# Designing a nanobody against dTTP/UTP pyrophosphatase

Target, dTTP/UTP pyrophosphatase: MSLFAPPIGFVADTRPLILASSSPRRRELLDRYGYAFTVVEPDPTAECGICSRETPPELVARLAYQKAANVIDKLDRGLVLGCDTVAECVGIVLGKPENREHAREMLRRLRGREHSVYSGLCLWDKESANRIVRVDVSKLWMDAIGDSDLEAYLDTDQWVGKAGAFGFQDGPDWIHLRAGSPTNVVGLPMELLADSLTRM

Starting nanobody, numbered sequentially: QLQLVESGGGLVQPGGSLRLSCEASGFAVSSFTMYWYRQAPGKQRELVAFISKKGKIDYADSVKGRFTISRDNAKNTVYLQMNSLRPEDTAIYYCVTIGTRDGRLFLYWGKGTPVTVSS

Predicted complex (target, then binder):
Amino acid sequence: MSLFAPPIGFVADTRPLILASSSPRRRELLDRYGYAFTVVEPDPTAECGICSRETPPELVARLAYQKAANVIDKLDRGLVLGCDTVAECVGIVLGKPENREHAREMLRRLRGREHSVYSGLCLWDKESANRIVRVDVSKLWMDAIGDSDLEAYLDTDQWVGKAGAFGFQDGPDWIHLRAGSPTNVVGLPMELLADSLTRM
Amino acid sequence: QLQLVESGGGLVQPGGSLRLSCEASGFAVSSFTMYWYRQAPGKQRELVAFISKKGKIDYADSVKGRFTISRDNAKNTVYLQMNSLRPEDTAIYYCVTIGTRDGRLFLYWGKGTPVTVSS
């Protein structure tokens, strides 16, 4: 039992939990909240596709489902957890930057604006065939930073490989959580997970 | 050992005041953004206030003008002064920090301190 206070995002469950994700942050979150679990990575095809007509909540719900579906087919038993997370600003889903110029464009779009982080969450019980697909959202604000601060940030490695060109947990002092779950922003909405477990 | 310990909650009448404290162990409160969250029975957890590493402060709209967050680095403590309390402020109040230390996720919640605003 951890010495921290895990009950907010923790619900005890006897079913083996399988994380359908390669994300280190999702593994760290499950570990810190006291879950016992194993990892089965979904095939890459389960993670692809943005439909031009999907809203961000529809997109993350579908991708969370697809990851869980890919993994559930590989199991005889267990409770599969699929998750997908995107950042969105002014109607545009923010992917990972391809290069420094792309990261600059993303940060210029974000500065001085609110943006949202959506996660889809799918729980799928192999034995019962029951499943839940749900979505969580958090609201963030980026200060209207100047070009010198923006370029100083781009001179670090902190933007590389991160949707929207930043990581909330990496702690730039100009990105703020205004509403919703902080664990959702990290990549797995632990509060929604706990609530969903009580409904399975 | 790293932990956050909230205190100062209790029963108070509407219009009253409480001061919550969040004392940190194992890290400096000035090194991370510190948040207050609350959760009322049957409701989702909501942000109340934060204070950033560099001292930037913000509040949820529902508490602006009534609540004040502050930090005392010498005591390694973050405070939430809650004035003009209303029944809808009834909740368990949690202190939390999120960040990175040594390249790893740094995420800790306190156990919470209950606040009841009731006649």
């Amino acid at each position: 039992m951890s010495l921290f206070a895990p009950p907010i995002g923790f619900v005890a469950d006897t079913r083996p939990l399988i994380l359908a994700s390669s994300s280190p942050r999702r593994r760290e979150l499950l570990d810190r909240y006291g879950y016992a679990f194993t990892v089965v990575e979904p095939d890459p095809t389960a993670e692809c596709g943005i439909c031009s007509r999907e809203t961000p909540p529809e997109l993350v719900a579908r991708l969370a489902y697809q990851k869980a579906a890919n993994v559930i087919d590989k199991l005889d038993r267990g409770l599969v957890l699929g998750c997908d997370t995107v950042a969105e600003c002014v109607g545009i889903v923010l992917g990972k930057p391809e290069n420094r110029e792309h990261a600059r464009e993303m940060l210029r779009r974000l500065r001085g604006r609110e943006h949202s982080v959506y996660s889809g969450l799918c729980l799928w019980d192999k034995e019962s065939a029951n499943r839940i697909v749900r979505v969580d959202v958090s609201k963030l604000w980026m200060d209207a930073i100047g070009d010198s601060d923006l370029e100083a940030y781009l001179d670090t490695d902190q933007w590389v490989g991160k949707a929207g060109a930043f990581g909330f947990q990496d702690g730039p002092d100009w990105i703020h959580l205004r509403a919703g779950s902080p664990t959702n922003v990290v990549g797995l909405p632990m509060e929604l997970l706990a609530d969903s477990l009580t409904r399975m | 050992q790293l932990q956050l310990v909230e205190s100062g909650g209790g029963l108070v009448q509407p219009g009253g005041s409480l001061r919550l404290s969040c004392e940190a162990s194992g890290f400096a409160v000035s090194s991370f953004t510190m948040y207050w969250y609350r959760q009322a029975p049957g409701k989702q957890r909501e942000l109340v206030a934060f204070i950033s590493k560099k001292g930037k402060i913000d509040y949820a709209d529902s508490v602006k003008g009534r609540f004040t967050i502050s930090r005392d680095n010498a005591k390694n403590t973050v405070y939430l002064q809650m004035n003009s309390l209303r029944p809808e402020d009834t909740a368990i109040y949690y202190c939390v920090t999120i960040g990175t230390r040594d390249g790893r996720l740094f995420l800790y919640w306190g156990k919470g301190t209950p606040v009841t605003v009731s006649s």

All structures and outcomes here are computed rather than measured.

## The CDR2 and CDR3 contacts

The binder's Ile98 rests against target Phe168 and Pro182. What does Ile98 to Ala do?

Prediction: The candidate ranks lower than the starting baseline and has no reliable placement. Alanine is probably too small to cover this hydrophobic patch.

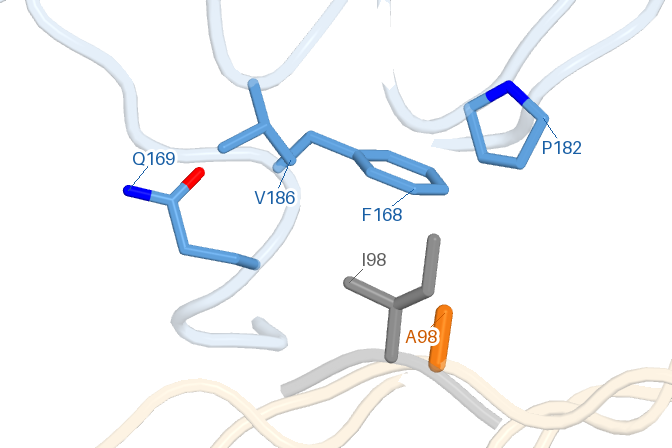
Ile98 to Ala, with the old side chain gray, the new one orange, and target Phe168, Gln169, Pro182 and Val186 blue. Throughout, dashed lines are the polar contacts of just the one model drawn; some don't hold up in repeat predictions, and the text doesn't count them.

Binder Lys53 and Lys54 make backbone hydrogen bonds to target Asp173, while Leu105 lies against target Glu28, Leu29, Gln169 and Val186. What about Lys53 to His, Lys54 to Tyr and Leu105 to Glu?

Prediction: Together they rank far lower, leaving the pose uncertain. A carboxylate beside target Glu28 may be unfavorable, but no mutation is isolated.

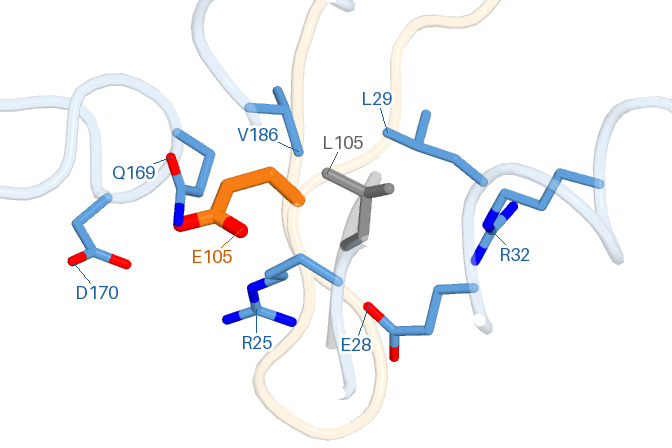
Leu105 to Glu, overlaid on the baseline pose near target Glu28, Leu29 and Val186.

Binder Thr100 hydrogen-bonds to the backbone of target Gln169. What if Thr100 to Arg joins Lys53 to Arg and Lys54 to Arg, both beside target Asp173?

Prediction: This candidate ranks higher and becomes the baseline. Arg53 hydrogen-bonds to the backbone of target Gly171, while Arg54 only grazes the surface. Arg100 forms a salt bridge with target Glu28, despite the target's nearby Arg25. Arginine's reach may suit these acidic surroundings, though the mutations share the credit.

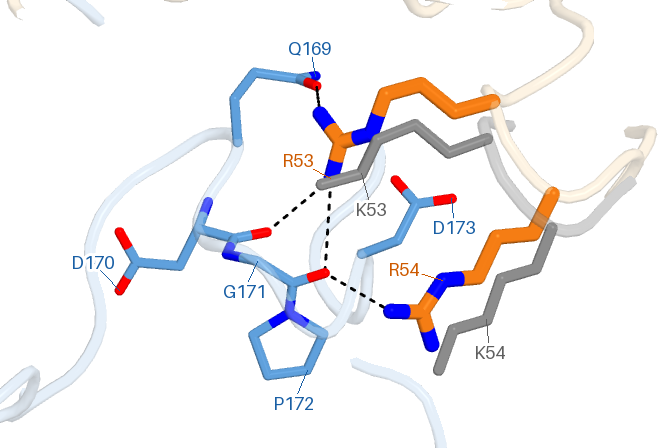
Lys53 to Arg and Lys54 to Arg beside target Gly171, Pro172 and Asp173.

Binder Leu105 now nestles against target Glu28, Leu29 and Val186. How does Leu105 to Thr fare?

Prediction: It ranks far lower, without a dependable pose. The shorter, more polar threonine probably cannot replace leucine's hydrophobic contact.

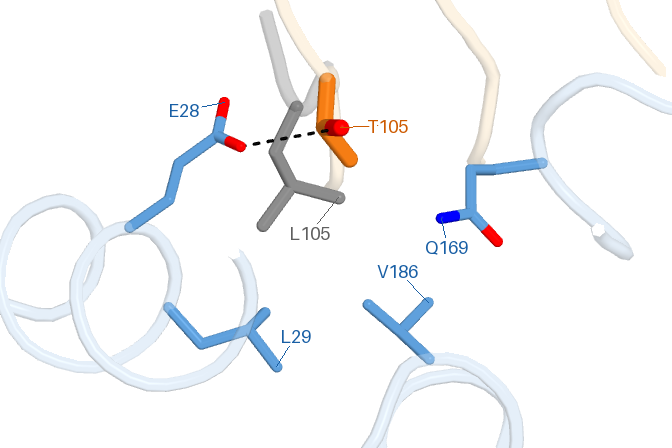
Leu105 to Thr beside target Glu28, Leu29 and Val186.

## The target's strand around Arg178

Binder Tyr35 touches target Gln169 and Leu177, Asp58 forms a salt bridge with target Arg178, and Val96 has no lasting contact. What follows from Tyr35 to Ser, Asp58 to Gln and Val96 to Tyr?

Prediction: The combination ranks lower. Tyr96 reaches target Pro182, but binder Ile98 loses that contact, Ser35 disengages and Gln58 merely brushes target Trp141. The lost packing may outweigh new salt bridges elsewhere.

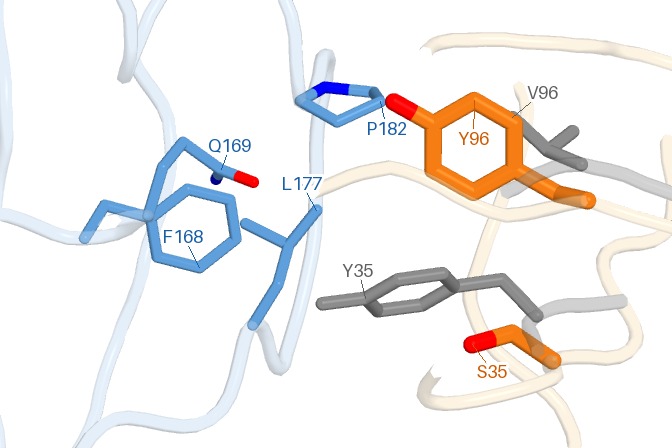
Tyr35 to Ser and Val96 to Tyr near target Gln169, Leu177 and Pro182.

What does Asp58 to Trp do alone, replacing the binder residue paired with target Arg178?

Prediction: It ranks higher and is carried forward. Trp58 lies against target Arg178, and binder Leu47 gains contact with target Leu177 and Ala179. A broad aromatic ring can cover arginine's flat charged group, apparently more than repaying the lost salt bridge.

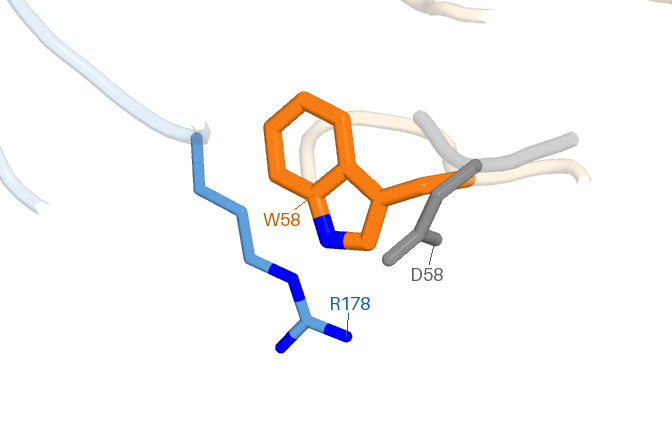
Asp58 to Trp beside target Arg178.

In this baseline, binder Arg53 engages target Gly171 and Asp173, Trp58 covers target Arg178, and Gly99 skims target Gln169. What about Arg53 to Lys, Trp58 to Asp and Gly99 to Lys?

Prediction: The candidate ranks lower. The pose shifts, and none of the new residues holds a contact. Undoing the tryptophan's gain probably contributes.

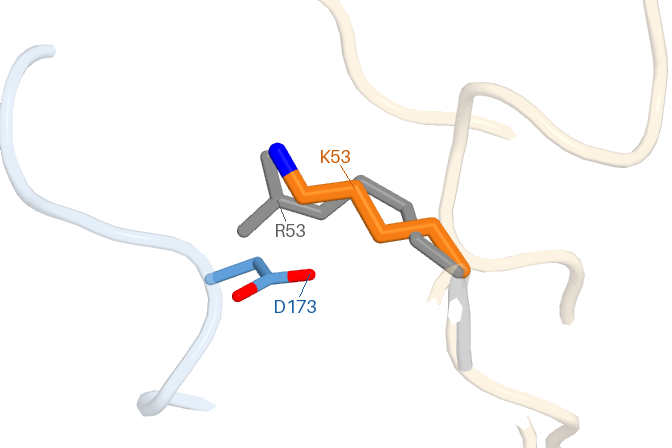
Arg53 to Lys near target Asp173, with the baseline overlaid on the candidate's pose.

## CDR3 and the target's helix

Binder Leu105 still meets target Glu28, Leu29 and Val186, with backbone hydrogen bonds to target Glu28 and Arg32. How does Leu105 to Thr fare with Trp58 present?

Prediction: Again it ranks far lower. Thr105 hydrogen-bonds to target Glu28 and touches Val186 but misses Leu29, suggesting that a polar bond cannot replace that hydrophobic fit.

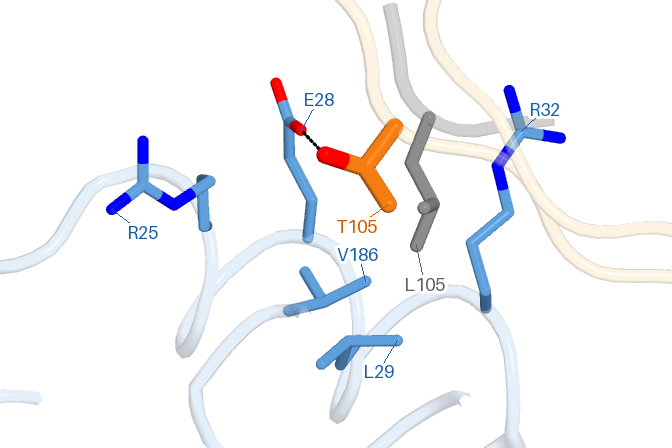
Leu105 to Thr near target Glu28, Leu29, Arg32 and Val186.

Binder Phe106 has only glancing contact with target Arg32. What if Phe106 to Met accompanies Leu105 to Ile at the helix and Trp58 to Ser at target Arg178?

Prediction: This set ranks far lower. Ile105 keeps target Glu28 and Leu29 but loses Val186, Ser58 disengages, and Met106 remains peripheral. Either loss could matter.

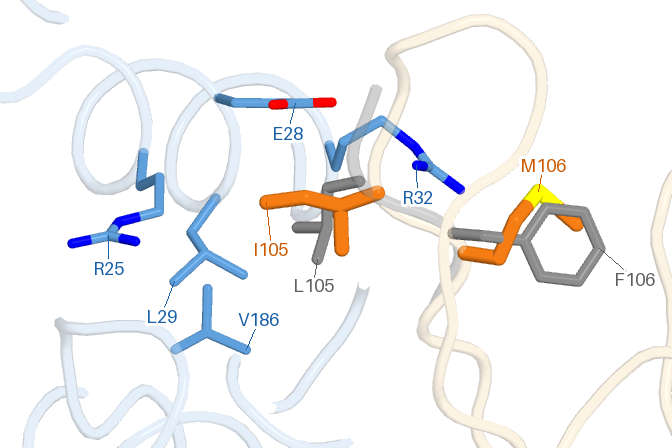
Leu105 to Ile and Phe106 to Met near target Leu29, Arg32 and Val186.

Binder Arg104 just brushes target Glu28. What is the effect of Arg104 to Trp?

Prediction: The candidate ranks far lower. Trp104 finds no stable partner, and neighboring Leu105 loses its contact with target Leu29 and its backbone bond to target Glu28. The bulky ring may disturb the loop.

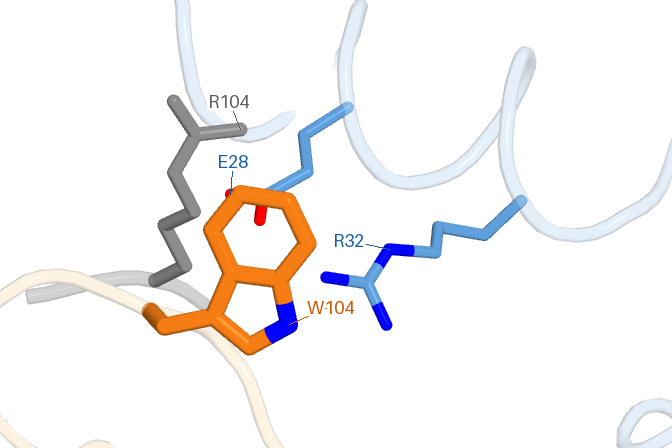
Arg104 to Trp near target Glu28 and Arg32.

Binder Gly99 lightly touches target Gln169. What comes of Gly99 to Ala?

Prediction: It ranks far lower, and its placement is uncertain. The loop may need glycine's small size or unusual backbone freedom.

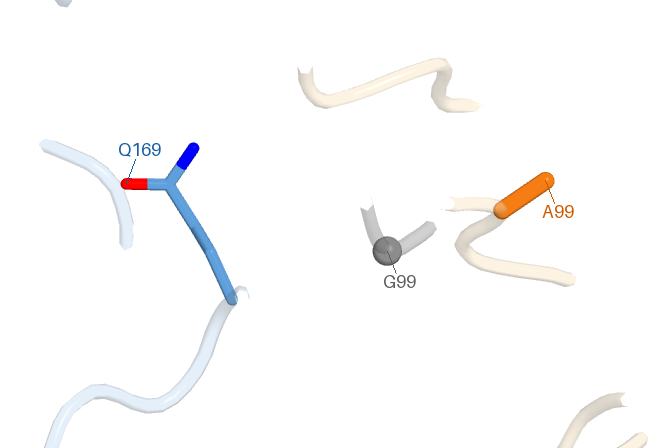
Gly99 to Ala beside target Gln169.

## Across the strand, loop and helix contacts

Binder Phe50 sits against target His176 and Leu177. How does Phe50 to Leu compare?

Prediction: Leucine ranks lower. It keeps target His176 but loses Leu177, so the wider ring seems better at spanning both.

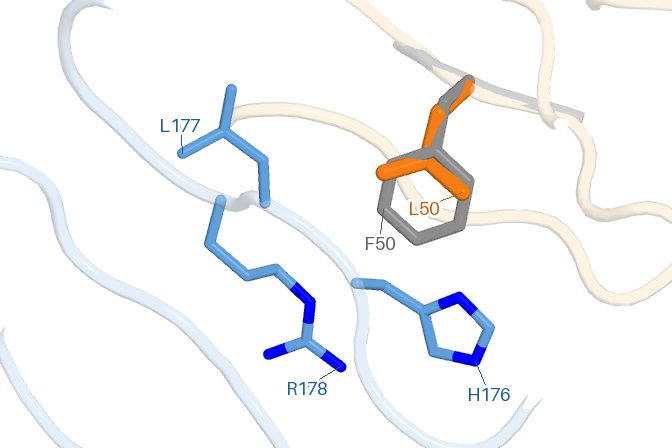
Phe50 to Leu near target His176, Leu177 and Arg178.

Binder Trp58 covers target Arg178, Gly99 grazes target Gln169, and Arg100 lies near the like charge of target Arg25. What about Trp58 to Asp, Gly99 to Asp and Arg100 to Thr?

Prediction: The trio ranks far lower, with no trustworthy pose. Losing both tryptophan and glycine plausibly outweighs any relief from repulsion.

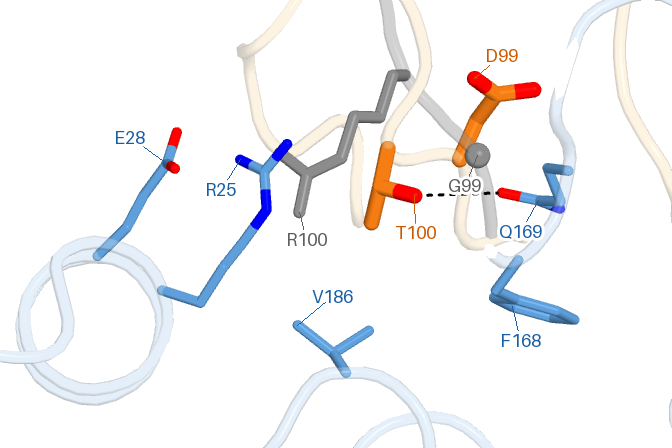
Arg100 to Thr and Gly99 to Asp near target Arg25, Glu28 and Gln169.

Binder Arg54 contacts target Asp173, Ile98 covers target Phe168, Pro182 and Val186, and Leu107 meets target Tyr33. What happens with Arg54 to Val, Ile98 to Asn and Leu107 to Asp?

Prediction: This candidate ranks far lower. It adopts a different pose in which none of the new residues steadily engages the target. Making two hydrophobic contact residues polar is a likely cause.

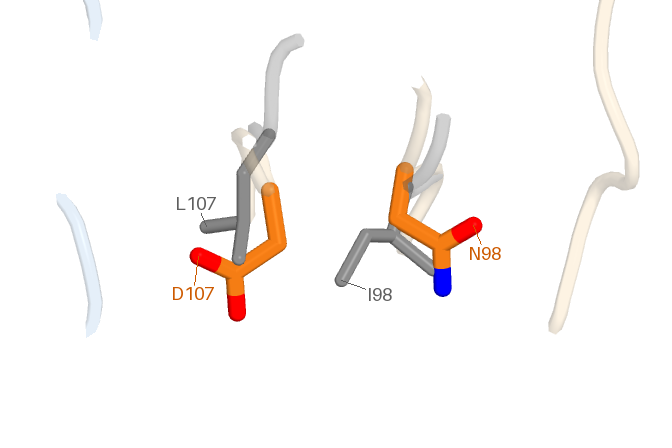
Leu107 to Asp and Ile98 to Asn, with the baseline overlaid on the candidate's pose.

Besides touching target Tyr33, binder Leu107 makes a backbone hydrogen bond to target Arg32. What does Leu107 to Val do?

Prediction: Valine ranks higher and enters the baseline. The backbone bond disappears, but Val107 touches both Tyr33 and Thr183 on the target, and binder Lys56 gains a hydrogen bond to target His176. The compact, branched side chain may fit more snugly.

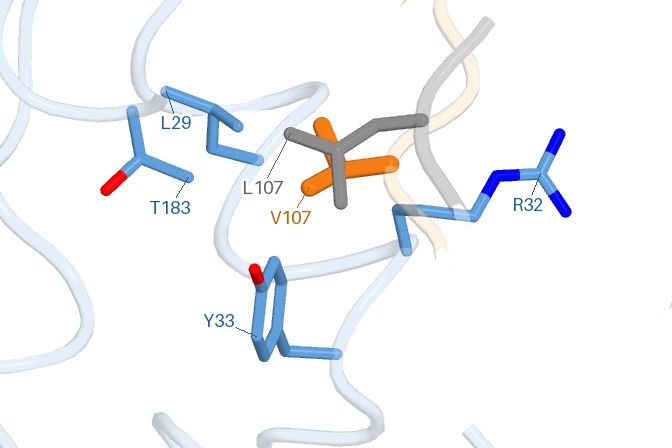
Leu107 to Val near target Arg32, Tyr33 and Thr183.

Binder Ser52 scarcely reaches target Asp173. How does Ser52 to Thr fare?

Prediction: It ranks about the same, so serine stays. Thr52 skims target Asp173 and His176, while binder Lys56 loses its hydrogen bond to the latter. The extra methyl group seems to add little.

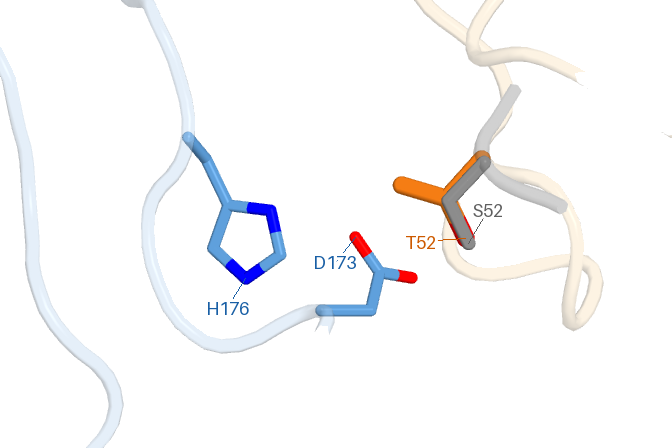
Ser52 to Thr near target Asp173 and His176.

## The whole interface

The best design ranks far higher than the start and carries Lys53 to Arg, Lys54 to Arg, Asp58 to Trp, Thr100 to Arg and Leu107 to Val.

Final nanobody: QLQLVESGGGLVQPGGSLRLSCEASGFAVSSFTMYWYRQAPGKQRELVAFISRRGKIWYADSVKGRFTISRDNAKNTVYLQMNSLRPEDTAIYYCVTIGRRDGRLFVYWGKGTPVTVSS

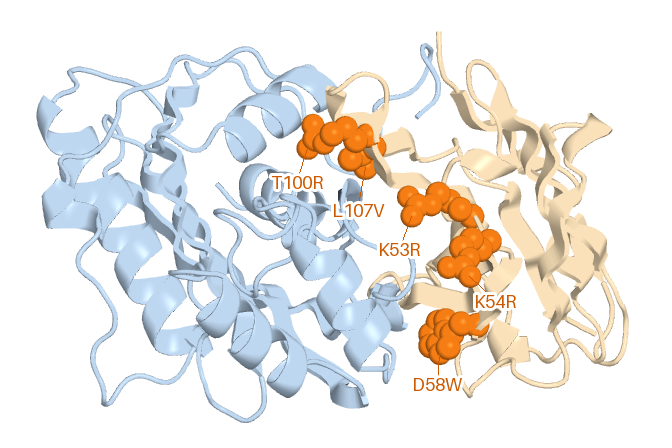
The final complex, with the target pale blue, the binder pale orange and mutated side chains as orange spheres.

The predictions favor a hydrophobic CDR3 face: Ile98 against target Phe168 and Pro182, Leu105 spanning target Leu29 and Val186, and Val107 against target Tyr33 and Thr183. Along the target's His176 to Arg178 strand, they favor aromatic binder residues, Phe50 and Trp58. Arginines at binder positions 53, 54 and 100 are favored as a group, near the target's acidic Asp173, Asp170 and Glu28.

They disfavor shrinking binder Ile98 or Phe50 and putting a polar residue at position 105. They also favor keeping Gly99 and Arg104, which make little direct contact but may hold CDR3 in shape.